# Nanobody substitutions against the ribonuclease VapC

The target is a bacterial ribonuclease, VapC.

Target sequence: MILIDTSVWISLYRKDKAEIGQKMWALTAANEAALCGQVWVEFVGGFRKKDQRKEYEKLLKAYPFLDTSREAYEKAAEFLANHPRLGAGDAIIAATAVTQKVPLLTLDHDFKVLEKEGLEIISSAP

Starting nanobody, numbered sequentially along its chain, as is the target: QVQLVESGGGLVQAGGSLRLSCAASGFTVSDRFMYWYRQAPGKEREWVAAILLLFDSTEYADSVKGRFTISRDNAKNTVYLQMNSLKPEDTAVYYCYVYVGRDYWGQGTQVTVSA

Predicted structure:
Amino acid sequence: MILIDTSVWISLYRKDKAEIGQKMWALTAANEAALCGQVWVEFVGGFRKKDQRKEYEKLLKAYPFLDTSREAYEKAAEFLANHPRLGAGDAIIAATAVTQKVPLLTLDHDFKVLEKEGLEIISSAP
Amino acid sequence: QVQLVESGGGLVQAGGSLRLSCAASGFTVSDRFMYWYRQAPGKEREWVAAILLLFDSTEYADSVKGRFTISRDNAKNTVYLQMNSLKPEDTAVYYCYVYVGRDYWGQGTQVTVSA
């Protein structure tokens, strides 16, 4: 399983990076792509129209879901304390990946600083 | 209640064909990614084929490309695996899989390919 960050879902929606589309297609076909609650809120919450939210919720429900535990929230708080420029959403996503022992696929460079905290980041492109 | 029931397995000679069926209940097959897996004796379960939501797109493991075809019949709420040019190494129990809030597996259907 690989946790798919919000930036990847946005890129798929915009169809702005063909190599990301191909990578996500391969991961989905092999049943290796997952999401978490923070990713759900960030992606779905970006749509103003109710019909769009319902459509994308139907798609996201087809993917495996990784729970964010209390331990993950405690870890996220540590990430924010140690890395003050990190966003709270990114900290929660990273902590979910670390506590679930899965790598993260992301287009967001802000996660890079967390590799030394045990976050494994999957290469998204050549 | 989500349920998957595989059928259509059996004994076939190398070079032969079989069609597996996965009858689904408790969800609509056109709303989900649907997968076939197989497990040979003494081996880990391996992915074989997928049918995805967008564009009725299909994907296959390299070992079965060009020989196997996944499809679905929405009216029957059923997914198929057409297996052609069968080889002895295709011998396995074949499982249908879906995620609907959690993992669901069928009981499996045995495929045996003799030389």

All structures and binding changes described here are computed predictions, not laboratory measurements.

## Trial 1: Ser57 to Trp

Is the Ser57 to Trp variant predicted to bind more strongly than the parent sequence? No, far more weakly. The binder's Ser57, in CDR2, rests against the target's Trp25. The variant has no reliable pose, but a bulky indole may simply not fit where a small serine does.

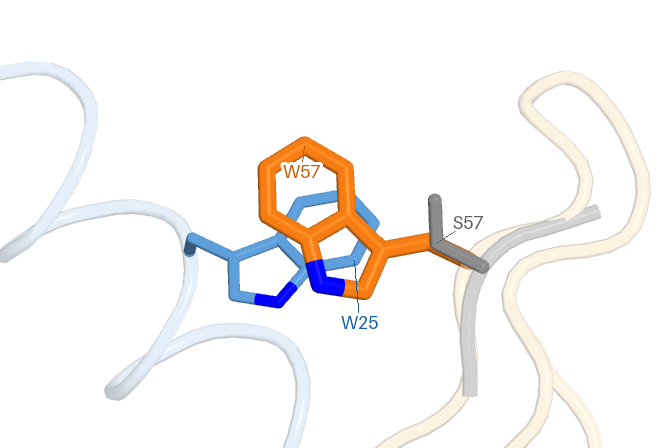
Ser57 to Trp near Trp25, overlaid on the parent's pose, with the old side chain gray, the new one orange and target residues blue. Only one of the repeated predictions is pictured each time, with dashes for its possible hydrogen bonds; only those that persist from model to model count as bonds in the text.

## Trial 2: Arg32 to Gly

Is it true that Arg32 to Gly leaves predicted binding about the same? No, it becomes much worse. In CDR1, the binder's Arg32 lies against the target's Lys61 and hydrogen bonds to its backbone. The variant cannot be placed with confidence. Glycine removes the side chain and may also loosen the loop.

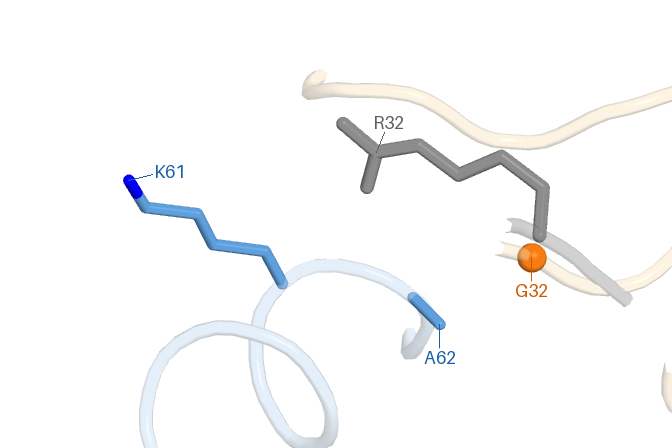
Arg32 to Gly, overlaid on the parent's pose, with target Lys61 and Ala62.

## Trial 3: Tyr35 to Phe

Briefly, how does Tyr35 to Phe affect modelled binding? It impairs it severely. The binder's Tyr35, in CDR1, hydrogen bonds to the backbone of the target's Thr28 and touches Ala29 and Asn31. No dependable pose emerges, but phenylalanine lacks only the hydroxyl, which suggests that a hydrogen-bonding group matters here.

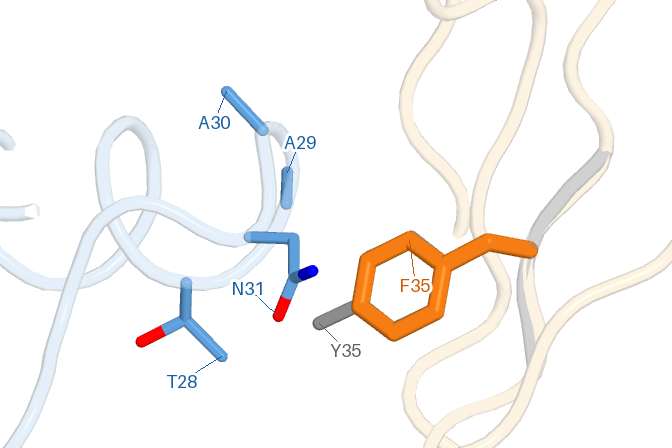
Tyr35 to Phe, overlaid on the parent's pose, with target Thr28, Ala29, Ala30 and Asn31.

## Trial 4: Glu59 to Val

What happens to predicted binding when the binder carries Glu59 to Val? It deteriorates. This CDR2 glutamate hydrogen bonds to the target's Trp25 and lies against both Trp25 and Ala29. The variant's pose is uncertain, though short, nonpolar valine plausibly lacks the reach and polar tip that suit this spot.

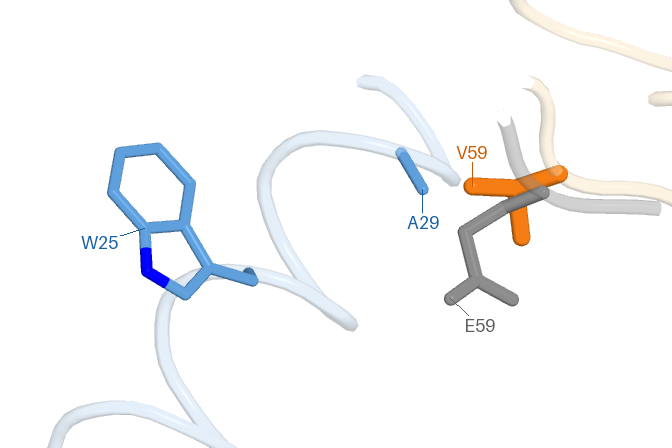
Glu59 to Val, with target Trp25 and Ala29.

## Trial 5: Leu52 to Asn

Does Leu52 to Asn give a stronger predicted binder than the parent sequence? No, a much weaker one. The binder's Leu52, in CDR2, nestles against Trp25 and Thr28 on a target helix. Asparagine may disturb that packing in this parent, but without a trustworthy pose the cause stays open.

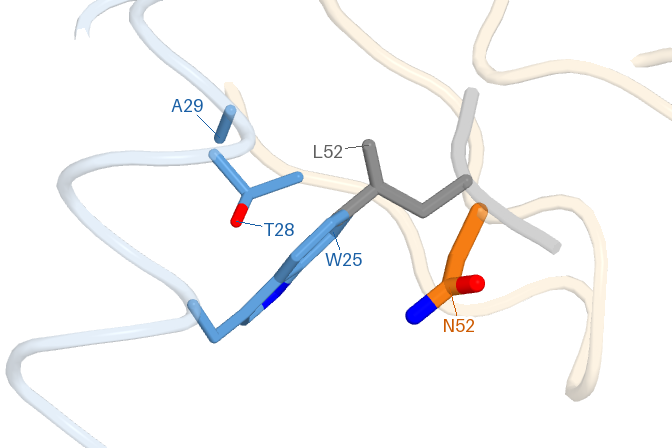
Leu52 to Asn, with target Trp25, Thr28 and Ala29.

## Trial 6: Leu52 to Phe

Are the Leu52 to Phe variant and the parent sequence expected to bind about equally? No, the variant is expected to bind far worse. It has no settled pose to compare with leucine's contacts to the target's Trp25 and Thr28. Hydrophobicity alone seems insufficient, and the ring may be too large.

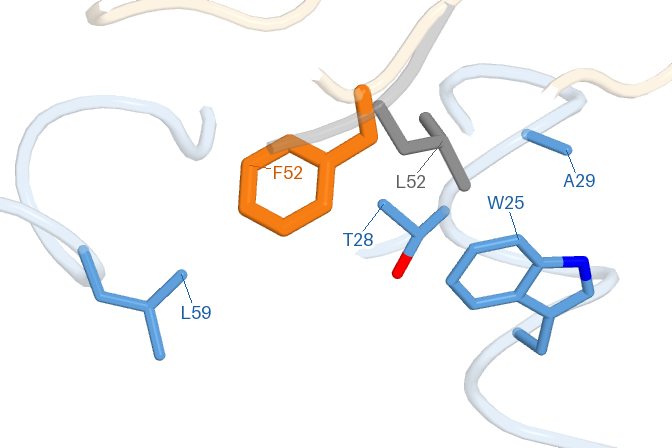
Leu52 to Phe, overlaid on the parent's pose, with target Trp25, Thr28, Ala29 and Leu59.

## Trial 7: Tyr99 to Ile

In short, what does Tyr99 to Ile do to computed binding? It weakens it greatly. The binder's Tyr99, in CDR3, lies along the target's Tyr63 and Pro64 and hydrogen bonds to the backbone of Phe65. The variant's placement is unreliable. Isoleucine has neither a flat ring nor a hydroxyl, and this target loop may call for both.

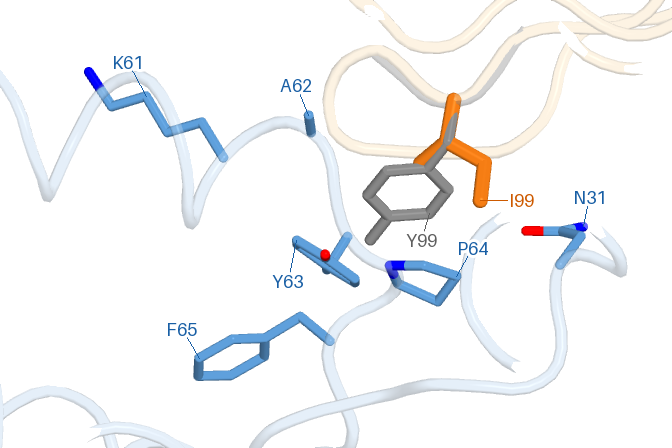
Tyr99 to Ile, overlaid on the parent's pose, with target residues including Tyr63, Pro64 and Phe65.

## Trial 8: Phe33 to His

What happens to modelled binding with Phe33 to His? It improves greatly, and the variant becomes the parent sequence. This CDR1 position touches the target's Thr28, Ala62 and Tyr63 both before and after.

The differences lie in CDR2. The binder's Leu54 gains contact with the target's Met24 and Thr28, and the binder's Phe55 with Gly21. Meanwhile the binder's Leu52 leaves the target's Trp25, and the binder's Glu59 loses its hydrogen bond to that residue. The smaller, more polar ring may let CDR2 settle differently.

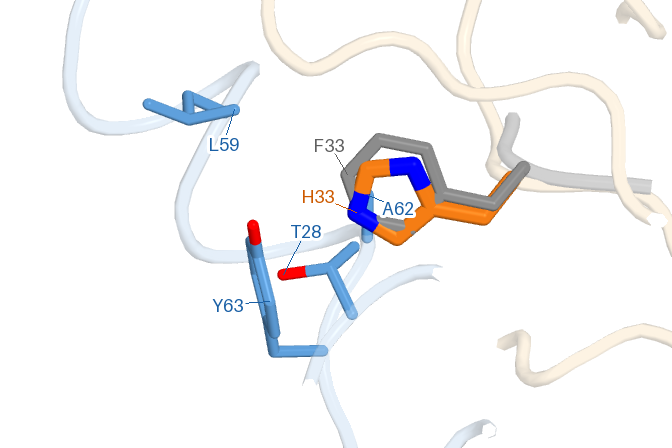
Phe33 to His, with target Thr28, Leu59, Ala62 and Tyr63.

## Trial 9: Tyr35 to Thr, Leu54 to Trp and Glu59 to Gln

Do Tyr35 to Thr, Leu54 to Trp and Glu59 to Gln together strengthen predicted binding? No, they weaken it sharply.

The binder's Thr35 hydrogen bonds to the backbone of the target's Ala29 instead of Thr28, giving up tyrosine's packing. Binder position 54 moves from the target's Met24, Trp25 and Thr28 to Trp9, Leu12, Trp25, Phe43, Tyr56 and Tyr63, hydrogen bonding to the last. The binder's Gln59 keeps glutamate's contacts with the target's Trp25 and Ala29.

Among other shifts, the binder's Tyr37 gains a hydrogen bond to the target backbone, while the binder's Trp47 loses one. The contacts do not explain so large a drop, and no single substitution can be blamed.

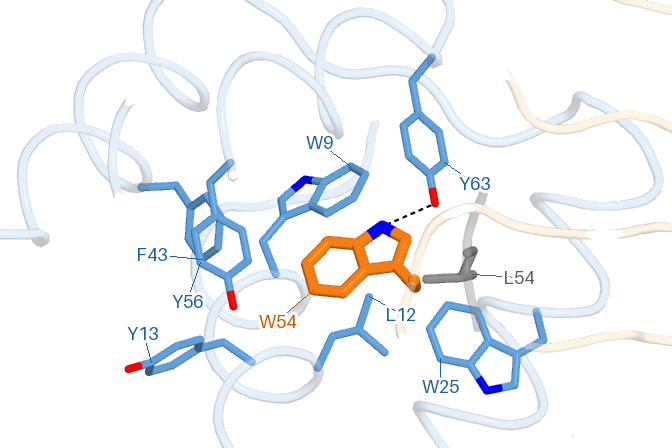
Leu54 to Trp, with target Trp9, Leu12, Tyr13, Trp25, Phe43, Tyr56 and Tyr63.

## Trial 10: Leu52 to Asp, Leu54 to Trp and Glu59 to Gln

Is predicted binding about level after Leu52 to Asp, Leu54 to Trp and Glu59 to Gln? No, it is better, and all three pass into the parent sequence.

The binder's Asp52 keeps leucine's contact with the target's Thr28 but drops Ala29. The binder's Trp54 leaves the target's Met24, Trp25 and Thr28 for Trp9, Leu12, Phe43, Tyr56, Leu59 and Tyr63, a hydrophobic cluster that should suit an indole. The binder's Gln59 adds a hydrogen bond to the backbone of the target's Trp25.

Nearby, the binder's Phe55 trades the target's Gly21 for Met24 and Thr28, while the binder's Arg32 and Ser57 lose their packing against the target's Lys61 and Trp25, respectively. The gain belongs to the combination.

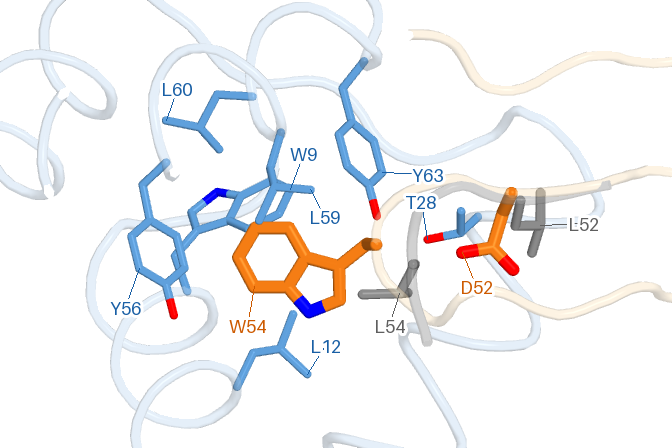
Leu54 to Trp and Leu52 to Asp, with target Trp9, Leu12, Thr28, Tyr56, Leu59, Leu60 and Tyr63.

## Trial 11: Phe55 to Val

Briefly, how does Phe55 to Val change expected binding? It impairs it badly. The binder's Phe55, in CDR2, covers the target's Leu12, Met24, Trp25 and Thr28. The variant has no credible pose. Valine is hydrophobic too, but probably too small to span this patch.

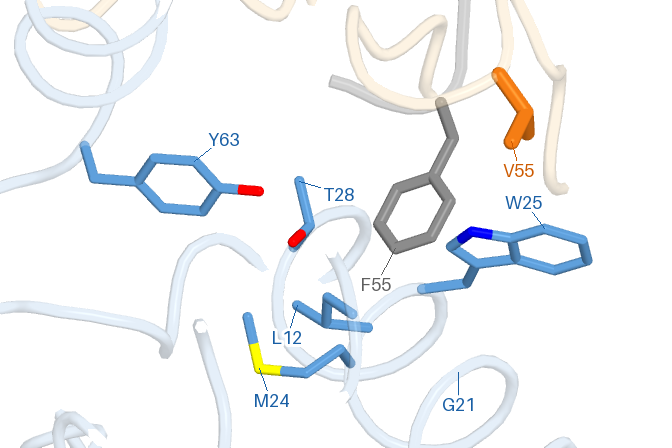
Phe55 to Val, with target residues including Leu12, Met24, Trp25 and Thr28.

## Trial 12: Asp52 to Ser

What becomes of predicted binding with Asp52 to Ser? It deteriorates sharply. The binder's Asp52 touches only the target's Thr28, and the serine variant cannot be positioned reliably. That modest contact does not explain the loss. Aspartate might help shape CDR2, but this is conjecture.

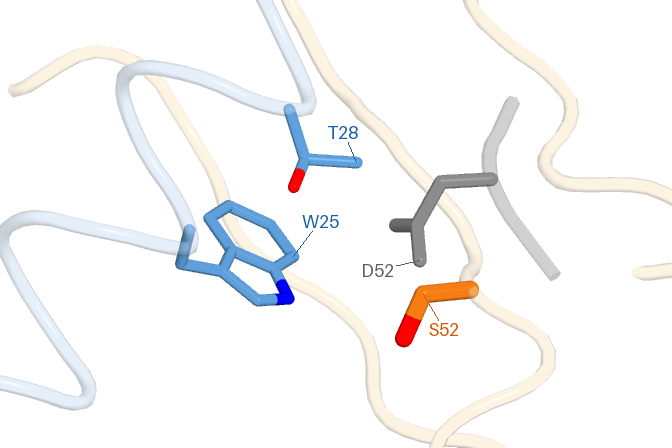
Asp52 to Ser, with target Trp25 and Thr28.

## Trial 13: Phe55 to Tyr

Is the Phe55 to Tyr variant a stronger modelled binder than the parent sequence? No, it is far weaker, and its pose is uncertain. Tyrosine keeps the ring that meets the target's Leu12, Met24, Trp25 and Thr28, but adds a hydroxyl. That group may be crowded or lack a partner in these largely nonpolar surroundings.

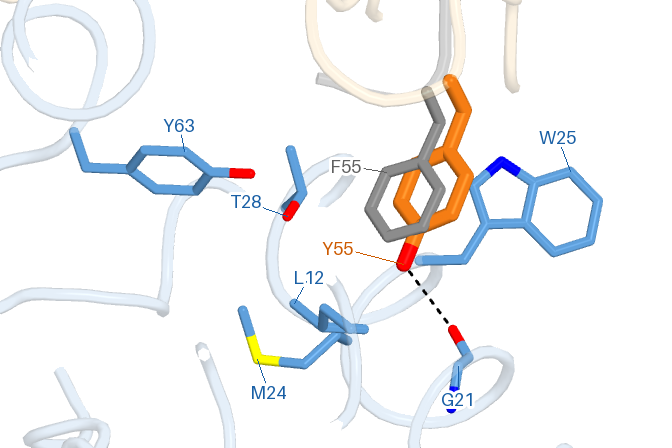
Phe55 to Tyr, with target residues including Leu12, Met24, Trp25 and Thr28.

## Trial 14: Phe55 to Thr

Is it true that Phe55 to Thr makes little difference to predicted binding? No, the variant fares far worse, with no convincing pose. Small, polar threonine is unlikely to replace the ring against the target's Leu12, Met24, Trp25 and Thr28. Together with valine and tyrosine, it suggests that both size and nonpolar character count here.

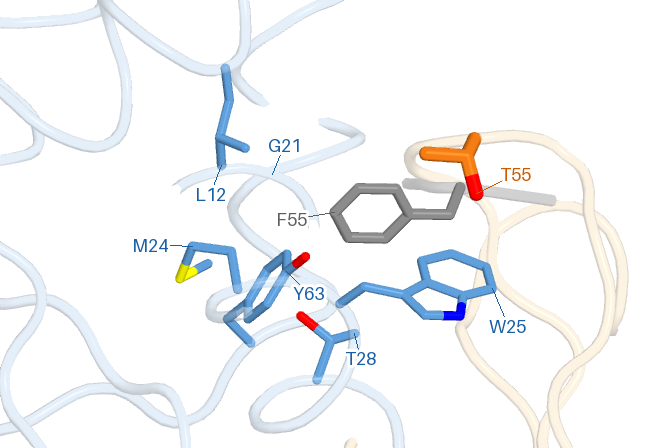
Phe55 to Thr, with target residues including Leu12, Met24, Trp25 and Thr28.

## Trial 15: Tyr35 to Thr

In brief, what does Tyr35 to Thr alone do to computed binding? It improves it, and Thr35 joins the parent sequence.

The binder's Tyr35 hydrogen bonds to the backbone of the target's Thr28 and touches Ala29 and Asn31, whereas threonine hydrogen bonds to Asn31. The binder's Tyr37 gains a hydrogen bond to the backbone of the target's Ala30. The binder's Trp47 and Tyr97 lose theirs, to the target's Ala29 backbone and Asn31. Unlike phenylalanine, threonine keeps a hydroxyl, which may be what allows this rearrangement.

This design differs from the trial 9 variant only in having Asp rather than Leu at binder position 52, so the predictions strongly favor aspartate in this background.

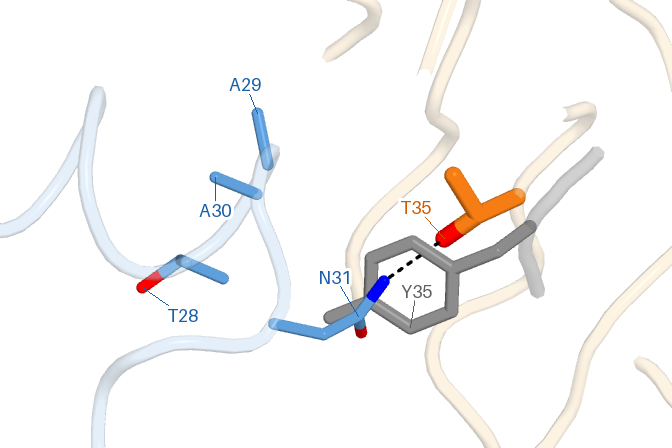
Tyr35 to Thr, with target Thr28, Ala29, Ala30 and Asn31.

## Trial 16: His33 to Asn

What happens to expected binding when the binder carries His33 to Asn? It improves, and the substitution is carried forward. Histidine touches the target's Thr28, Ala62 and Tyr63, while asparagine keeps only Ala62. The binder's Leu53 also loses contact with the target's Leu59 and Ala62. These losses do not explain the gain, though the series from Phe to His to Asn suggests that smaller, polar side chains suit this position.

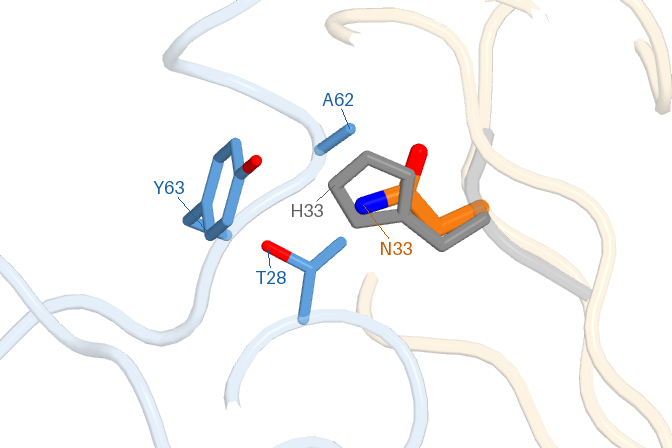
His33 to Asn, with target Thr28, Ala62 and Tyr63.

## Trial 17: Ala50 to Tyr, Asp52 to Phe and Phe55 to Val

Do Ala50 to Tyr, Asp52 to Phe and Phe55 to Val make a stronger predicted binder? No, a far weaker one, with no dependable pose. In the parent's CDR2, Ala50 meets the target's Ala29, Asp52 meets Thr28, and Phe55 covers Leu12, Met24 and Trp25. The new rings may crowd the target helix while valine leaves a gap. Phe52 and Val55 each fare badly alone in earlier parents, so the effect of Tyr50 remains unknown.

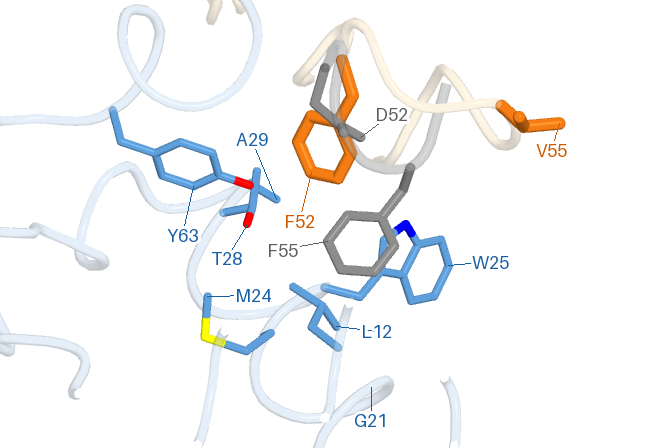
Phe55 to Val and Asp52 to Phe, overlaid on the parent's pose, with target residues including Leu12, Met24, Trp25, Thr28 and Ala29.

## What the predictions favor against VapC

The best design comes from trial 16 and carries Phe33 to Asn, Tyr35 to Thr, Leu52 to Asp, Leu54 to Trp and Glu59 to Gln. It is predicted to bind far better than the starting nanobody, with a confidently modelled interface.

Final sequence: QVQLVESGGGLVQAGGSLRLSCAASGFTVSDRNMTWYRQAPGKEREWVAAIDLWFDSTQYADSVKGRFTISRDNAKNTVYLQMNSLKPEDTAVYYCYVYVGRDYWGQGTQVTVSA

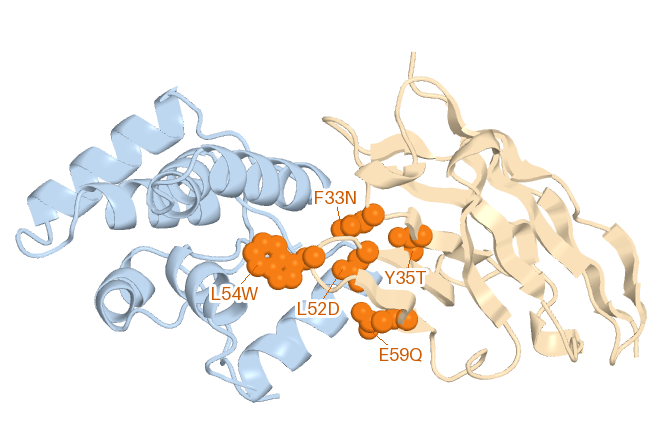
The whole final complex, with the target pale blue, the binder pale orange and side chains that differ from the start as orange spheres.

The predictions favor an aromatic pair in CDR2. The binder's Trp54, never tested alone, fills the target's hydrophobic cluster around Trp9, Phe43 and Tyr63, while the binder's Phe55 covers Leu12, Met24 and Trp25. In CDR3, Tyr99 holds the target loop from Tyr63 to Phe65.

Around them, polar side chains are preferred. The binder's Ser57 and Gln59 hydrogen bond to the target's Trp25, and the binder's Thr35 and Tyr37 to Asn31. Binder position 33 does best with asparagine, and position 52 with aspartate once its neighbors have changed. The binder's Asp31 keeps a salt bridge to the target's Lys58, though no trial tests it.

On the binder, the predictions argue against bulky rings at 52 and 57, Asn or Ser at 52, Gly at 32, loss of the hydroxyl at 35, Val at 59 and Ile at 99. At position 55, they favor keeping phenylalanine over smaller or hydroxyl-bearing replacements.